# A nanobody against a plasmid stabilization protein from Gracilinema caldarium

Target sequence: MNRDIVWSLDASDEFVEIILYITEHSGNNVARTIYEKIIKKIENLVDFPAIGRKVPELESVGNTEYYEIIESPWRIIYRYTENEVYIVSIIDGRRNIEEILYKKIIKGKIW

Starting nanobody, numbered sequentially: DVQLVESGGGLVQPGGSLRLSCAASESTPSMYLMAWYRQGPGEQRELVAVITRRGITAYADSVKGRFTISRDNAKNMVYLLMSNLRPEDTAVYYCNRLTSDPWGQGTQVTVSS

Co-folded model of the target and the binder:
Amino acid sequence: MNRDIVWSLDASDEFVEIILYITEHSGNNVARTIYEKIIKKIENLVDFPAIGRKVPELESVGNTEYYEIIESPWRIIYRYTENEVYIVSIIDGRRNIEEILYKKIIKGKIW
Amino acid sequence: DVQLVESGGGLVQPGGSLRLSCAASESTPSMYLMAWYRQGPGEQRELVAVITRRGITAYADSVKGRFTISRDNAKNMVYLLMSNLRPEDTAVYYCNRLTSDPWGQGTQVTVSS
């Protein structure tokens, strides 16, 4: 089972911006720890893509194809096929997630 | 499957400069988030720099201000320009798609005092 991990343009930028934010506010060691935790959780999806849960905010509007895993407070939103895990977005779960996800739906970045 | 080949390493004196290159066999979305890592003798592999397809970058504190990651998306290339090199920068340098597998052979950088 060799699924490729594919980062959306948004998710790749979001991940780096999160690391920059943590580095600035908490220092390089904390940022590296969080980076490693997030990457390890994403890598685990290669073998266990169904381990995440359905995204409640998307499920509530009828979209059941997106999953999330959590490295608190970060919600990592993805979908998968037999061959790929597609990382759609990484969002601070303390923000207005519904508004953020709704904007991505309008822009066609989810669905 | 994307193949990544590192090159540009060598022996350099402290204070010198090198530019590492990472050539990708093709352009795919799996390359949207690319990184340079390094592994010194007896050390764990560590992240040095990351770059997104749209050019957002981040650096390990130990190299900030001395190293510059860049990419040429038309040529499927990622670069690491290393300036003001120090002996502690001695390592094998790797590029990767921020995944654990597979790793290339890397390119050796040796900074001799």
């Amino acid at each position: 089972m060799n699924r490729d991990i594919v980062w959306s343009l948004d998710a790749s930028d979001e991940f780096v911006e999160i690391i920059l934010y943590i580095t600035e506010h908490s220092g390089n060691n904390v940022a590296r720890t969080i980076y490693e935790k997030i990457i390890k959780k994403i890598e685990n999806l290669v073998d266990f893509p169904a381990i995440g849960r359905k995204v409640p905010e998307l499920e509530s509007v009828g979209n059941t194809e997106y999953y999330e895993i959590i490295e608190s407070p970060w919600r990592i939103i993805y979908r998968y096929t037999e061959n790929e895990v597609y990382i759609v977005s990484i969002i601070d779960g303390r923000r207005n997630i519904e508004e953020i996800l709704y904007k991505k739906i309008i822009k066609g970045k989810i669905w | 499957d994307v193949q990544l080949v590192e090159s540009g390493g060598g022996l350099v004196q402290p204070g010198g400069s090198l530019r590492l290159s990472c050539a990708a066999s093709e352009s795919t979305p799996s390359m949207y988030l690319m990184a340079w890592y390094r592994q010194g003798p007896g050390e764990q592999r560590e992240l040095v720099a990351v770059i997104t397809r749209r050019g957002i970058t981040a650096y390990a504190d130990s190299v900030k201000g001395r190293f510059t990651i860049s990419r040429d998306n038309a040529k499927n290339m990622v670069y690491l320009l290393m300036s003001n090199l120090r002996p502690e920068d001695t390592a094998v340098y790797y590029c990767n798609r921020l995944t654990s597998d597979p790793w290339g052979q890397g390119t050796q950088v040796t900074v001799s005092s």

The site on the target comprised a strand (Asp4 to Trp7), a helix (Leu9 to Thr23) and a helical surface bearing Tyr35, Ile39 and Glu43. The nanobody's CDR1 lay near the start of the first helix, CDR2 ran along it, and CDR3 reached Ile5 and the other helical surface. All structures and outcomes here were predicted by models, and none was checked by experiment. Each trial altered the incumbent, the best design so far, and was compared with it.

## CDR1 and CDR2 along the first helix

Trial 1 combined L33S, T52I and S100Y and came out far behind in the prediction. The binder's Leu33 had rested on target Trp7 and Ser12, its Thr52 had hydrogen-bonded to Asp13, and its Ser100 backbone to Glu43. The variant had no reliable pose, and the swaps could not be judged separately.

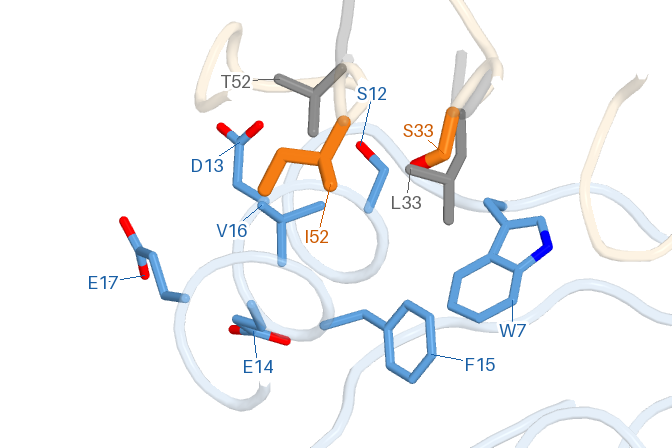
T52I and L33S overlaid on the earlier pose near Trp7, Ser12 and Asp13, with old side chains gray, new ones orange and target residues blue. Here and below, any dashes link polar atoms that lie close in one sampled model; the discussion ignores those that don't recur across predictions.

Trial 2, Y32N, came out far ahead and became the incumbent. In CDR1, Tyr32 had leaned on target Ser8 and Leu9. Asparagine kept the Leu9 contact and hydrogen-bonded to the backbone of Trp7. A short amide is well suited to pairing with an exposed strand edge, which probably explained the gain.

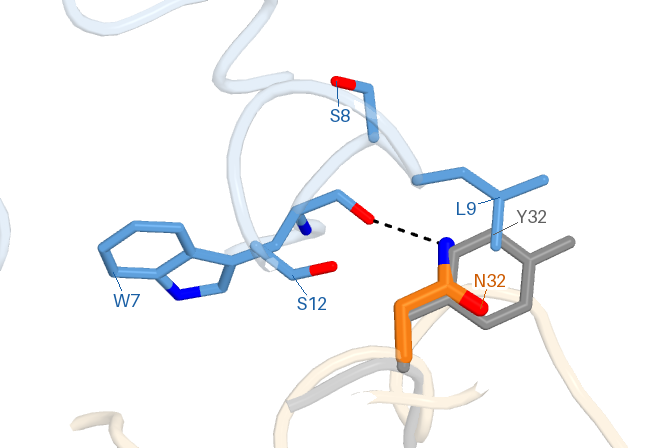
Y32N beside target Trp7, Ser8, Leu9 and Ser12.

Trial 3, I56F in CDR2, fell behind. The ring lay against target Asp13, Val16 and Glu17, just as isoleucine had, so the contacts offered no clear explanation.

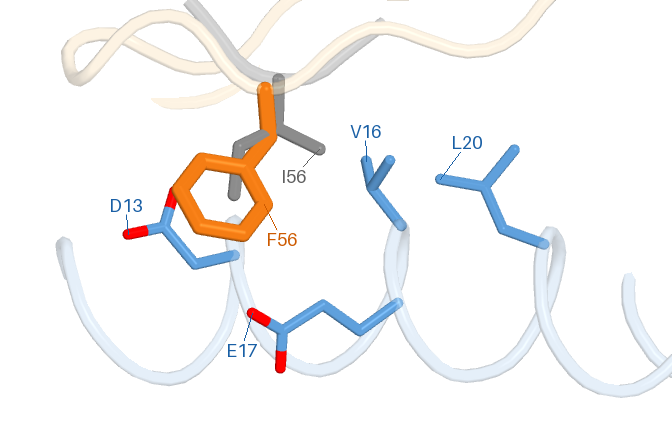
I56F with target Asp13, Val16, Glu17 and Leu20.

In trial 4, T52V with D101A finished far behind, without a dependable pose. Valine resembles threonine in shape but lacks the hydroxyl for the bond to target Asp13. That was a plausible cause, although CDR3's Asp101, which had no stable target contact, might have supported its own loop.

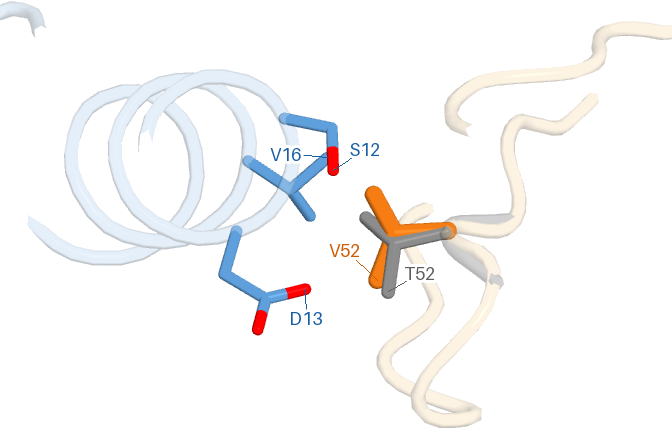
T52V superimposed on the earlier pose by target Ser12, Asp13 and Val16.

## The rim of the interface

Trial 5 introduced M31I, T57I and T99A, came out ahead, and was carried forward. Before and after, binder position 31 had no lasting target contact, position 57 only grazed Val16 and Leu20, and position 99 lay against Ile5. Alanine may have suited that nonpolar neighbor, but the contacts singled out no cause.

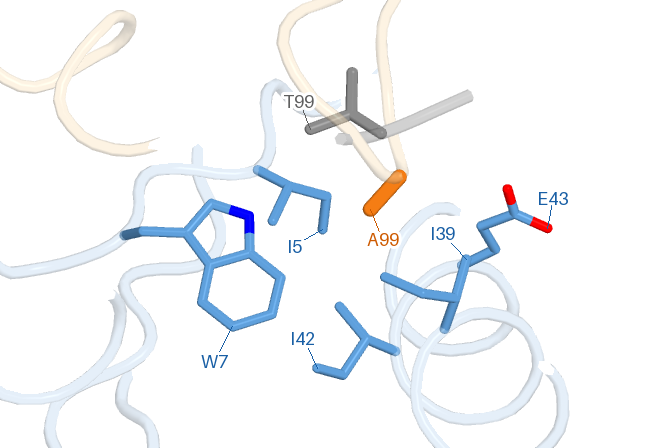
T99A among target Ile5, Trp7, Ile39, Ile42 and Glu43.

## The patch around target Ser12 and Asp13

Trial 6, T52H alone, left the design far behind. The binder's threonine had nestled against target Ser12, Asp13 and Val16 while bonding to Asp13; with histidine, no trustworthy pose emerged. The position seemed to need a close fit of both shape and hydrogen bonding.

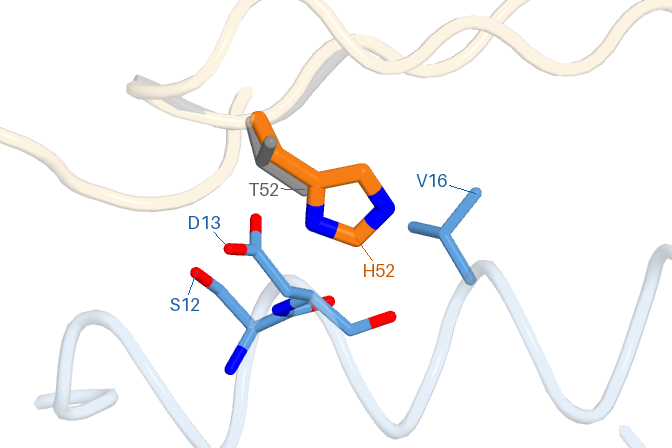
T52H placed on the earlier pose beside target Ser12, Asp13 and Val16.

Trial 7 paired L33F with R54Y and trailed by a wide margin, with no settled pose. In the incumbent, Leu33 touched target Trp7, Ser12 and Phe15. Arg54 formed salt bridges with Asp10 and Asp13 and a hydrogen bond to the Leu9 backbone. Phenylalanine may have crowded the first spot, while tyrosine offered no positive charge at the second.

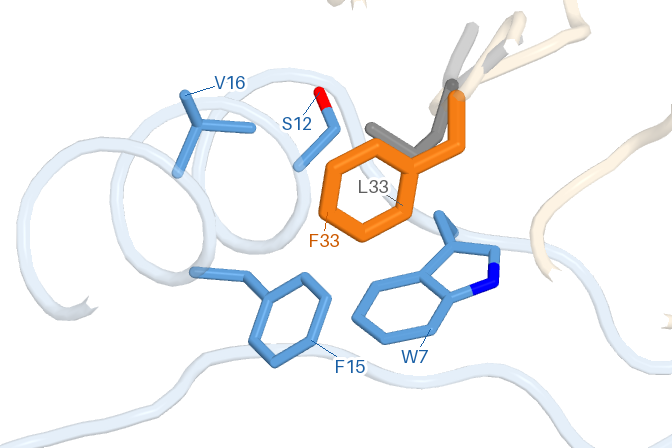
L33F overlaid on the earlier pose near target Trp7, Ser12, Phe15 and Val16.

Trial 8, L33Y with T52K, was also far behind and could not be placed with confidence. Both swaps enlarged binder residues that had met target Ser12. Lysine could in principle pair with Asp13, but its length may have been awkward where threonine had fitted.

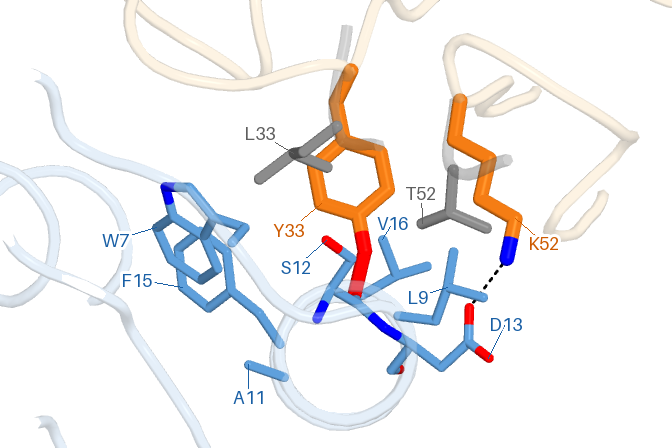
L33Y and T52K with target Trp7, Ser12, Asp13, Phe15 and Val16.

Trial 9 brought R54H and R97Y and ended far behind, in a different pose. Instead of meeting the target's aspartates, His54 lay on Tyr35 and Ile39 and hydrogen-bonded to Tyr35 and Glu43. In CDR3, Arg97 had brushed Trp7, whereas Tyr97 found no steady partner. Losing the salt bridges may have freed the binder to relocate.

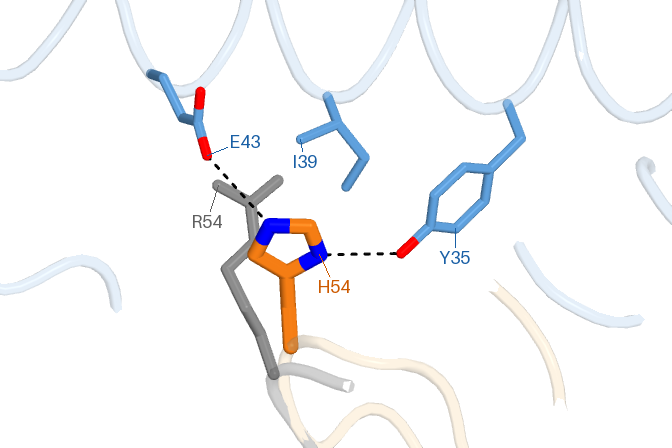
R54H near target Tyr35, Ile39 and Glu43, with the old binder laid onto the new pose.

## The flanks near target Glu43 and Glu17

In trial 10, P29W, I57W and A99E together came out far behind. Trp29 lost proline's light touch on target Val6 and Trp7, and Trp57 only skimmed Leu20. Glu99 gave up alanine's contact with Ile5 and sat near Glu43, suggesting charge repulsion. The binder's Leu98 gained Trp7 as a neighbor, while its Leu33 lost Phe15.

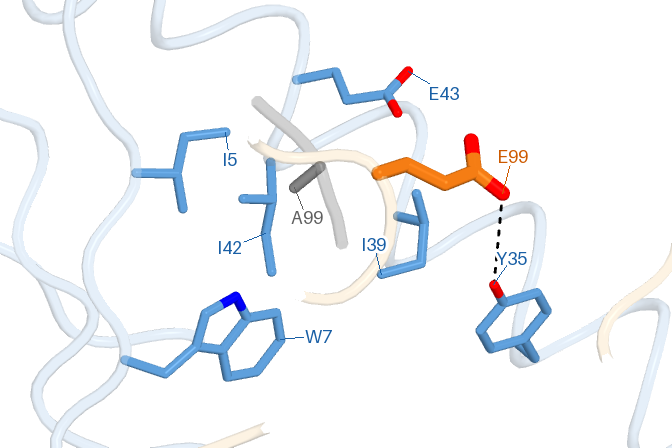
A99E with target Ile5, Trp7, Ile39 and Glu43.

Trial 11, I56K, came out about level, and the incumbent stayed. Lysine kept the contacts with target Asp13 and Val16 and added a salt bridge to Glu17, but framework Tyr37 lost its hydrogen bond to target Tyr35. The changes may have canceled, and exposed salt bridges often contribute little.

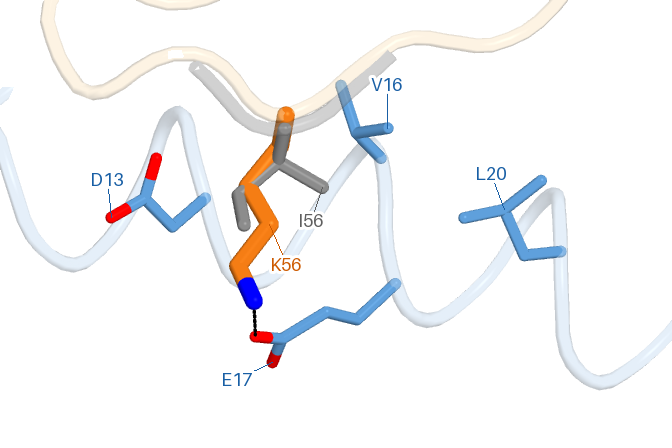
I56K beside target Asp13, Val16, Glu17 and Leu20.

## The hydrophobic surface around target Trp7 and Tyr35

Trial 12, L33V with L98S, dropped far behind as the pose shifted. Val33 touched target Ser12 and Val16 but no longer Trp7 or Phe15. In CDR3, Ser98 traded leucine's contacts with Tyr35 and Ile39 for a hydrogen bond to Glu43. Framework hydrogen bonds to target Tyr35 and Asn28 also disappeared. New polar contacts apparently could not replace the nonpolar fit.

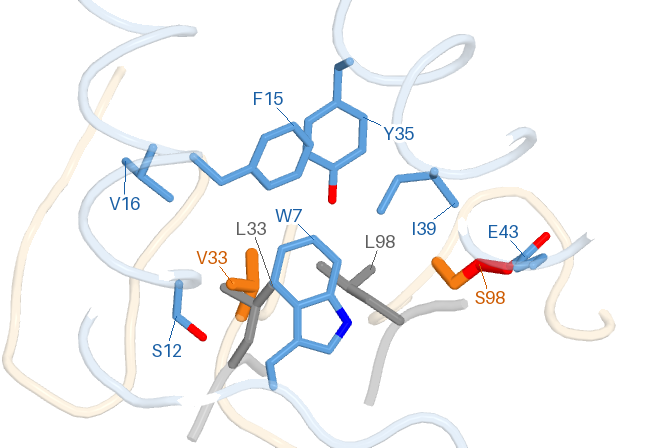
L33V and L98S among target Trp7, Ser12, Phe15, Val16, Tyr35, Ile39 and Glu43.

With L33D alone, trial 13 landed far behind and yielded no credible pose. Putting a carboxylate where leucine had covered target Trp7 and Phe15 probably meant stripping water from a charge without offering it a partner.

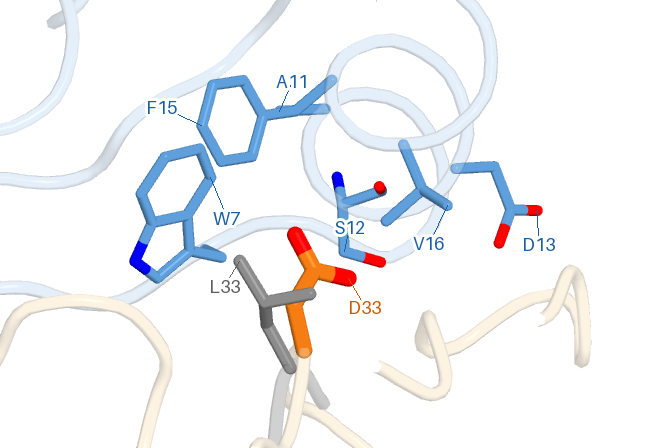
L33D set onto the earlier pose near target Trp7, Ser12, Asp13 and Phe15.

Trial 14 isolated L33Y, which likewise fell far behind with its pose unresolved. Even beside the target's aromatic Trp7 and Phe15, a ring was no substitute. Since smaller replacements had also appeared only in trailing designs, leucine's particular shape seemed to matter.

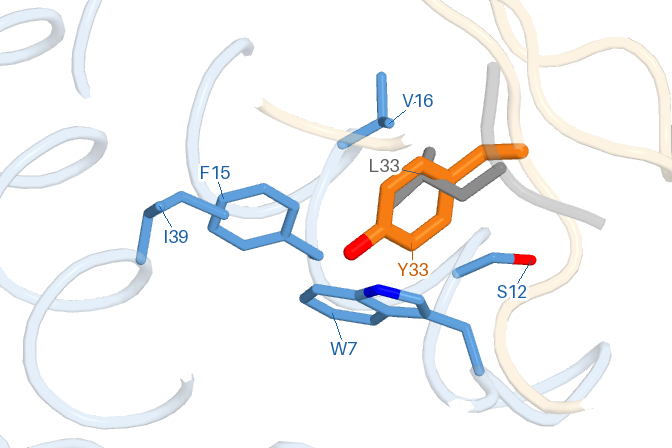
L33Y superimposed on the earlier pose by target Trp7, Ser12, Phe15 and Val16.

Trial 15 combined N32W, T52S and R54Y and came out far behind, docking differently. The binder's Trp32 left the Trp7 backbone for target Ile19, Ala31, Arg32 and Tyr35, with a hydrogen bond to Asn28. Ser52 bonded to Tyr35 rather than Asp13, and Tyr54 lay on Tyr35 and Ile39. Changing these polar anchors together probably undid the original arrangement.

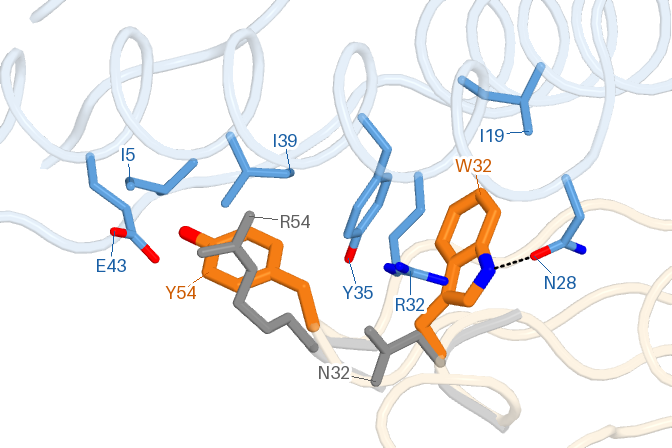
N32W and R54Y near target Ile19, Asn28, Arg32, Tyr35 and Ile39, with the old binder laid onto the new pose.

Trial 16, L98F, put the design far behind. Phenylalanine retained target Ile39 but lost Tyr35, while the binder's Ala99 parted from Ile5 and its Asp61 lost a hydrogen bond to Asn28. The ring was probably too bulky to let the neighboring residues settle.

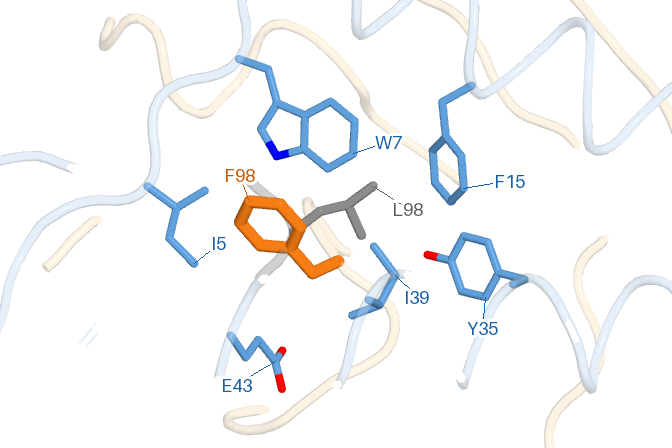
L98F among target Ile5, Trp7, Phe15, Tyr35 and Ile39.

In trial 17, V50I and L98V came out ahead and gave a new incumbent. CDR2's Ile50 kept target Val16 and reached Phe15, which Leu33 ceased to touch. Val98 kept Ile39 and exchanged Tyr35 for Trp7, to which its backbone also hydrogen-bonded. The binder's Arg97 gained a bond to the Ile5 backbone, and its Ala99 reached Ile39. CDR3 seemed to sit closer to the strand, though neither swap was tested alone.

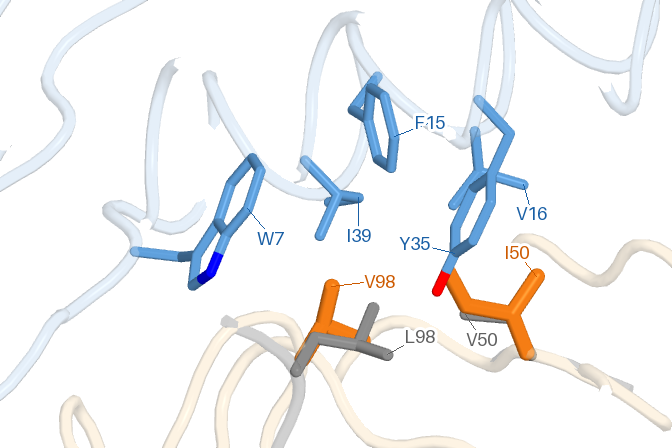
L98V and V50I with target Trp7, Phe15, Val16, Tyr35 and Ile39.

## The outer edges of CDR1 and CDR2

Trial 18, with T28L, R53A and A58D, finished roughly even and was not kept. Binder position 28 stayed without a steady contact, Ala53 retained only a trace of arginine's contact with target Leu9, and Asp58 lay on Leu20 as alanine had. Asp61 lost its bond to target Asn28, and Ala99 its contact with Ile5. These positions appeared tolerant, unless opposing effects had canceled.

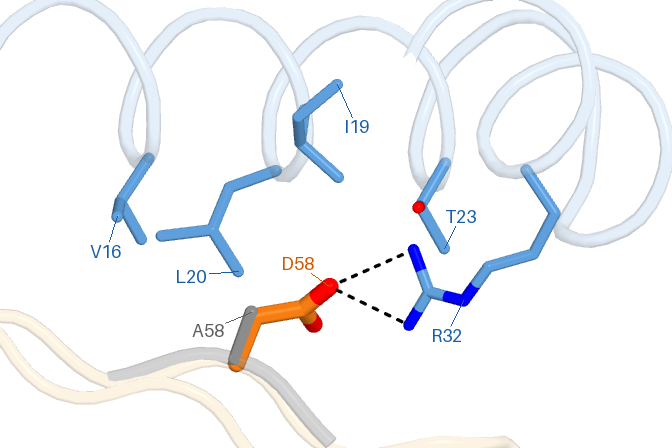
A58D beside target Val16, Ile19, Leu20, Thr23 and Arg32.

## What the target favored

The best design came from trial 17 and carried M31I, Y32N, V50I, T57I, L98V and T99A. It stood far ahead of the start, with a confidently predicted interface.

Final sequence: DVQLVESGGGLVQPGGSLRLSCAASESTPSINLMAWYRQGPGEQRELVAIITRRGIIAYADSVKGRFTISRDNAKNMVYLLMSNLRPEDTAVYYCNRVASDPWGQGTQVTVSS

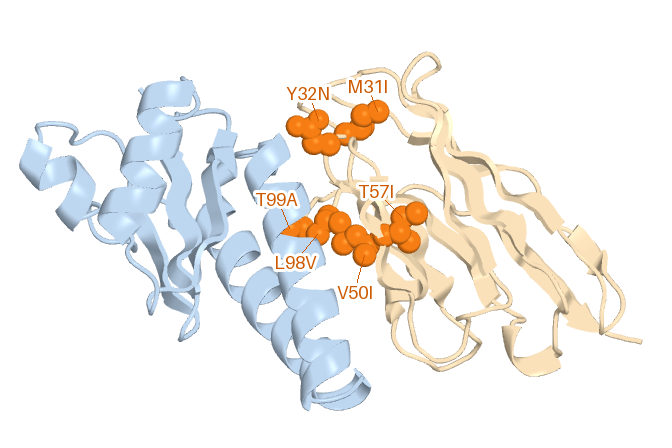
The final complex, with the target pale blue, the binder pale orange and side chains that differ from the start as orange spheres.

The predictions favored hydrogen bonds to the target's strand, most clearly from asparagine at binder position 32, with Arg97 and the Val98 backbone adding to them. On the hydrophobic surface they favored closely fitted aliphatic side chains: Leu33 against Trp7, Ile50 against Phe15 and Val16, and Val98 and Ala99 against Ile39. At the acidic start of the helix, they favored keeping the binder's Thr52 and Arg54, although Arg54 was never swapped alone.

The predictions argued against aromatic rings at binder positions 33, 56 and 98, a negative charge at 33, and histidine at 52. Less directly, they discouraged any other change at 33 or 52, and an acid at 99 near target Glu43. An extra salt bridge to target Glu17 brought no predicted advantage.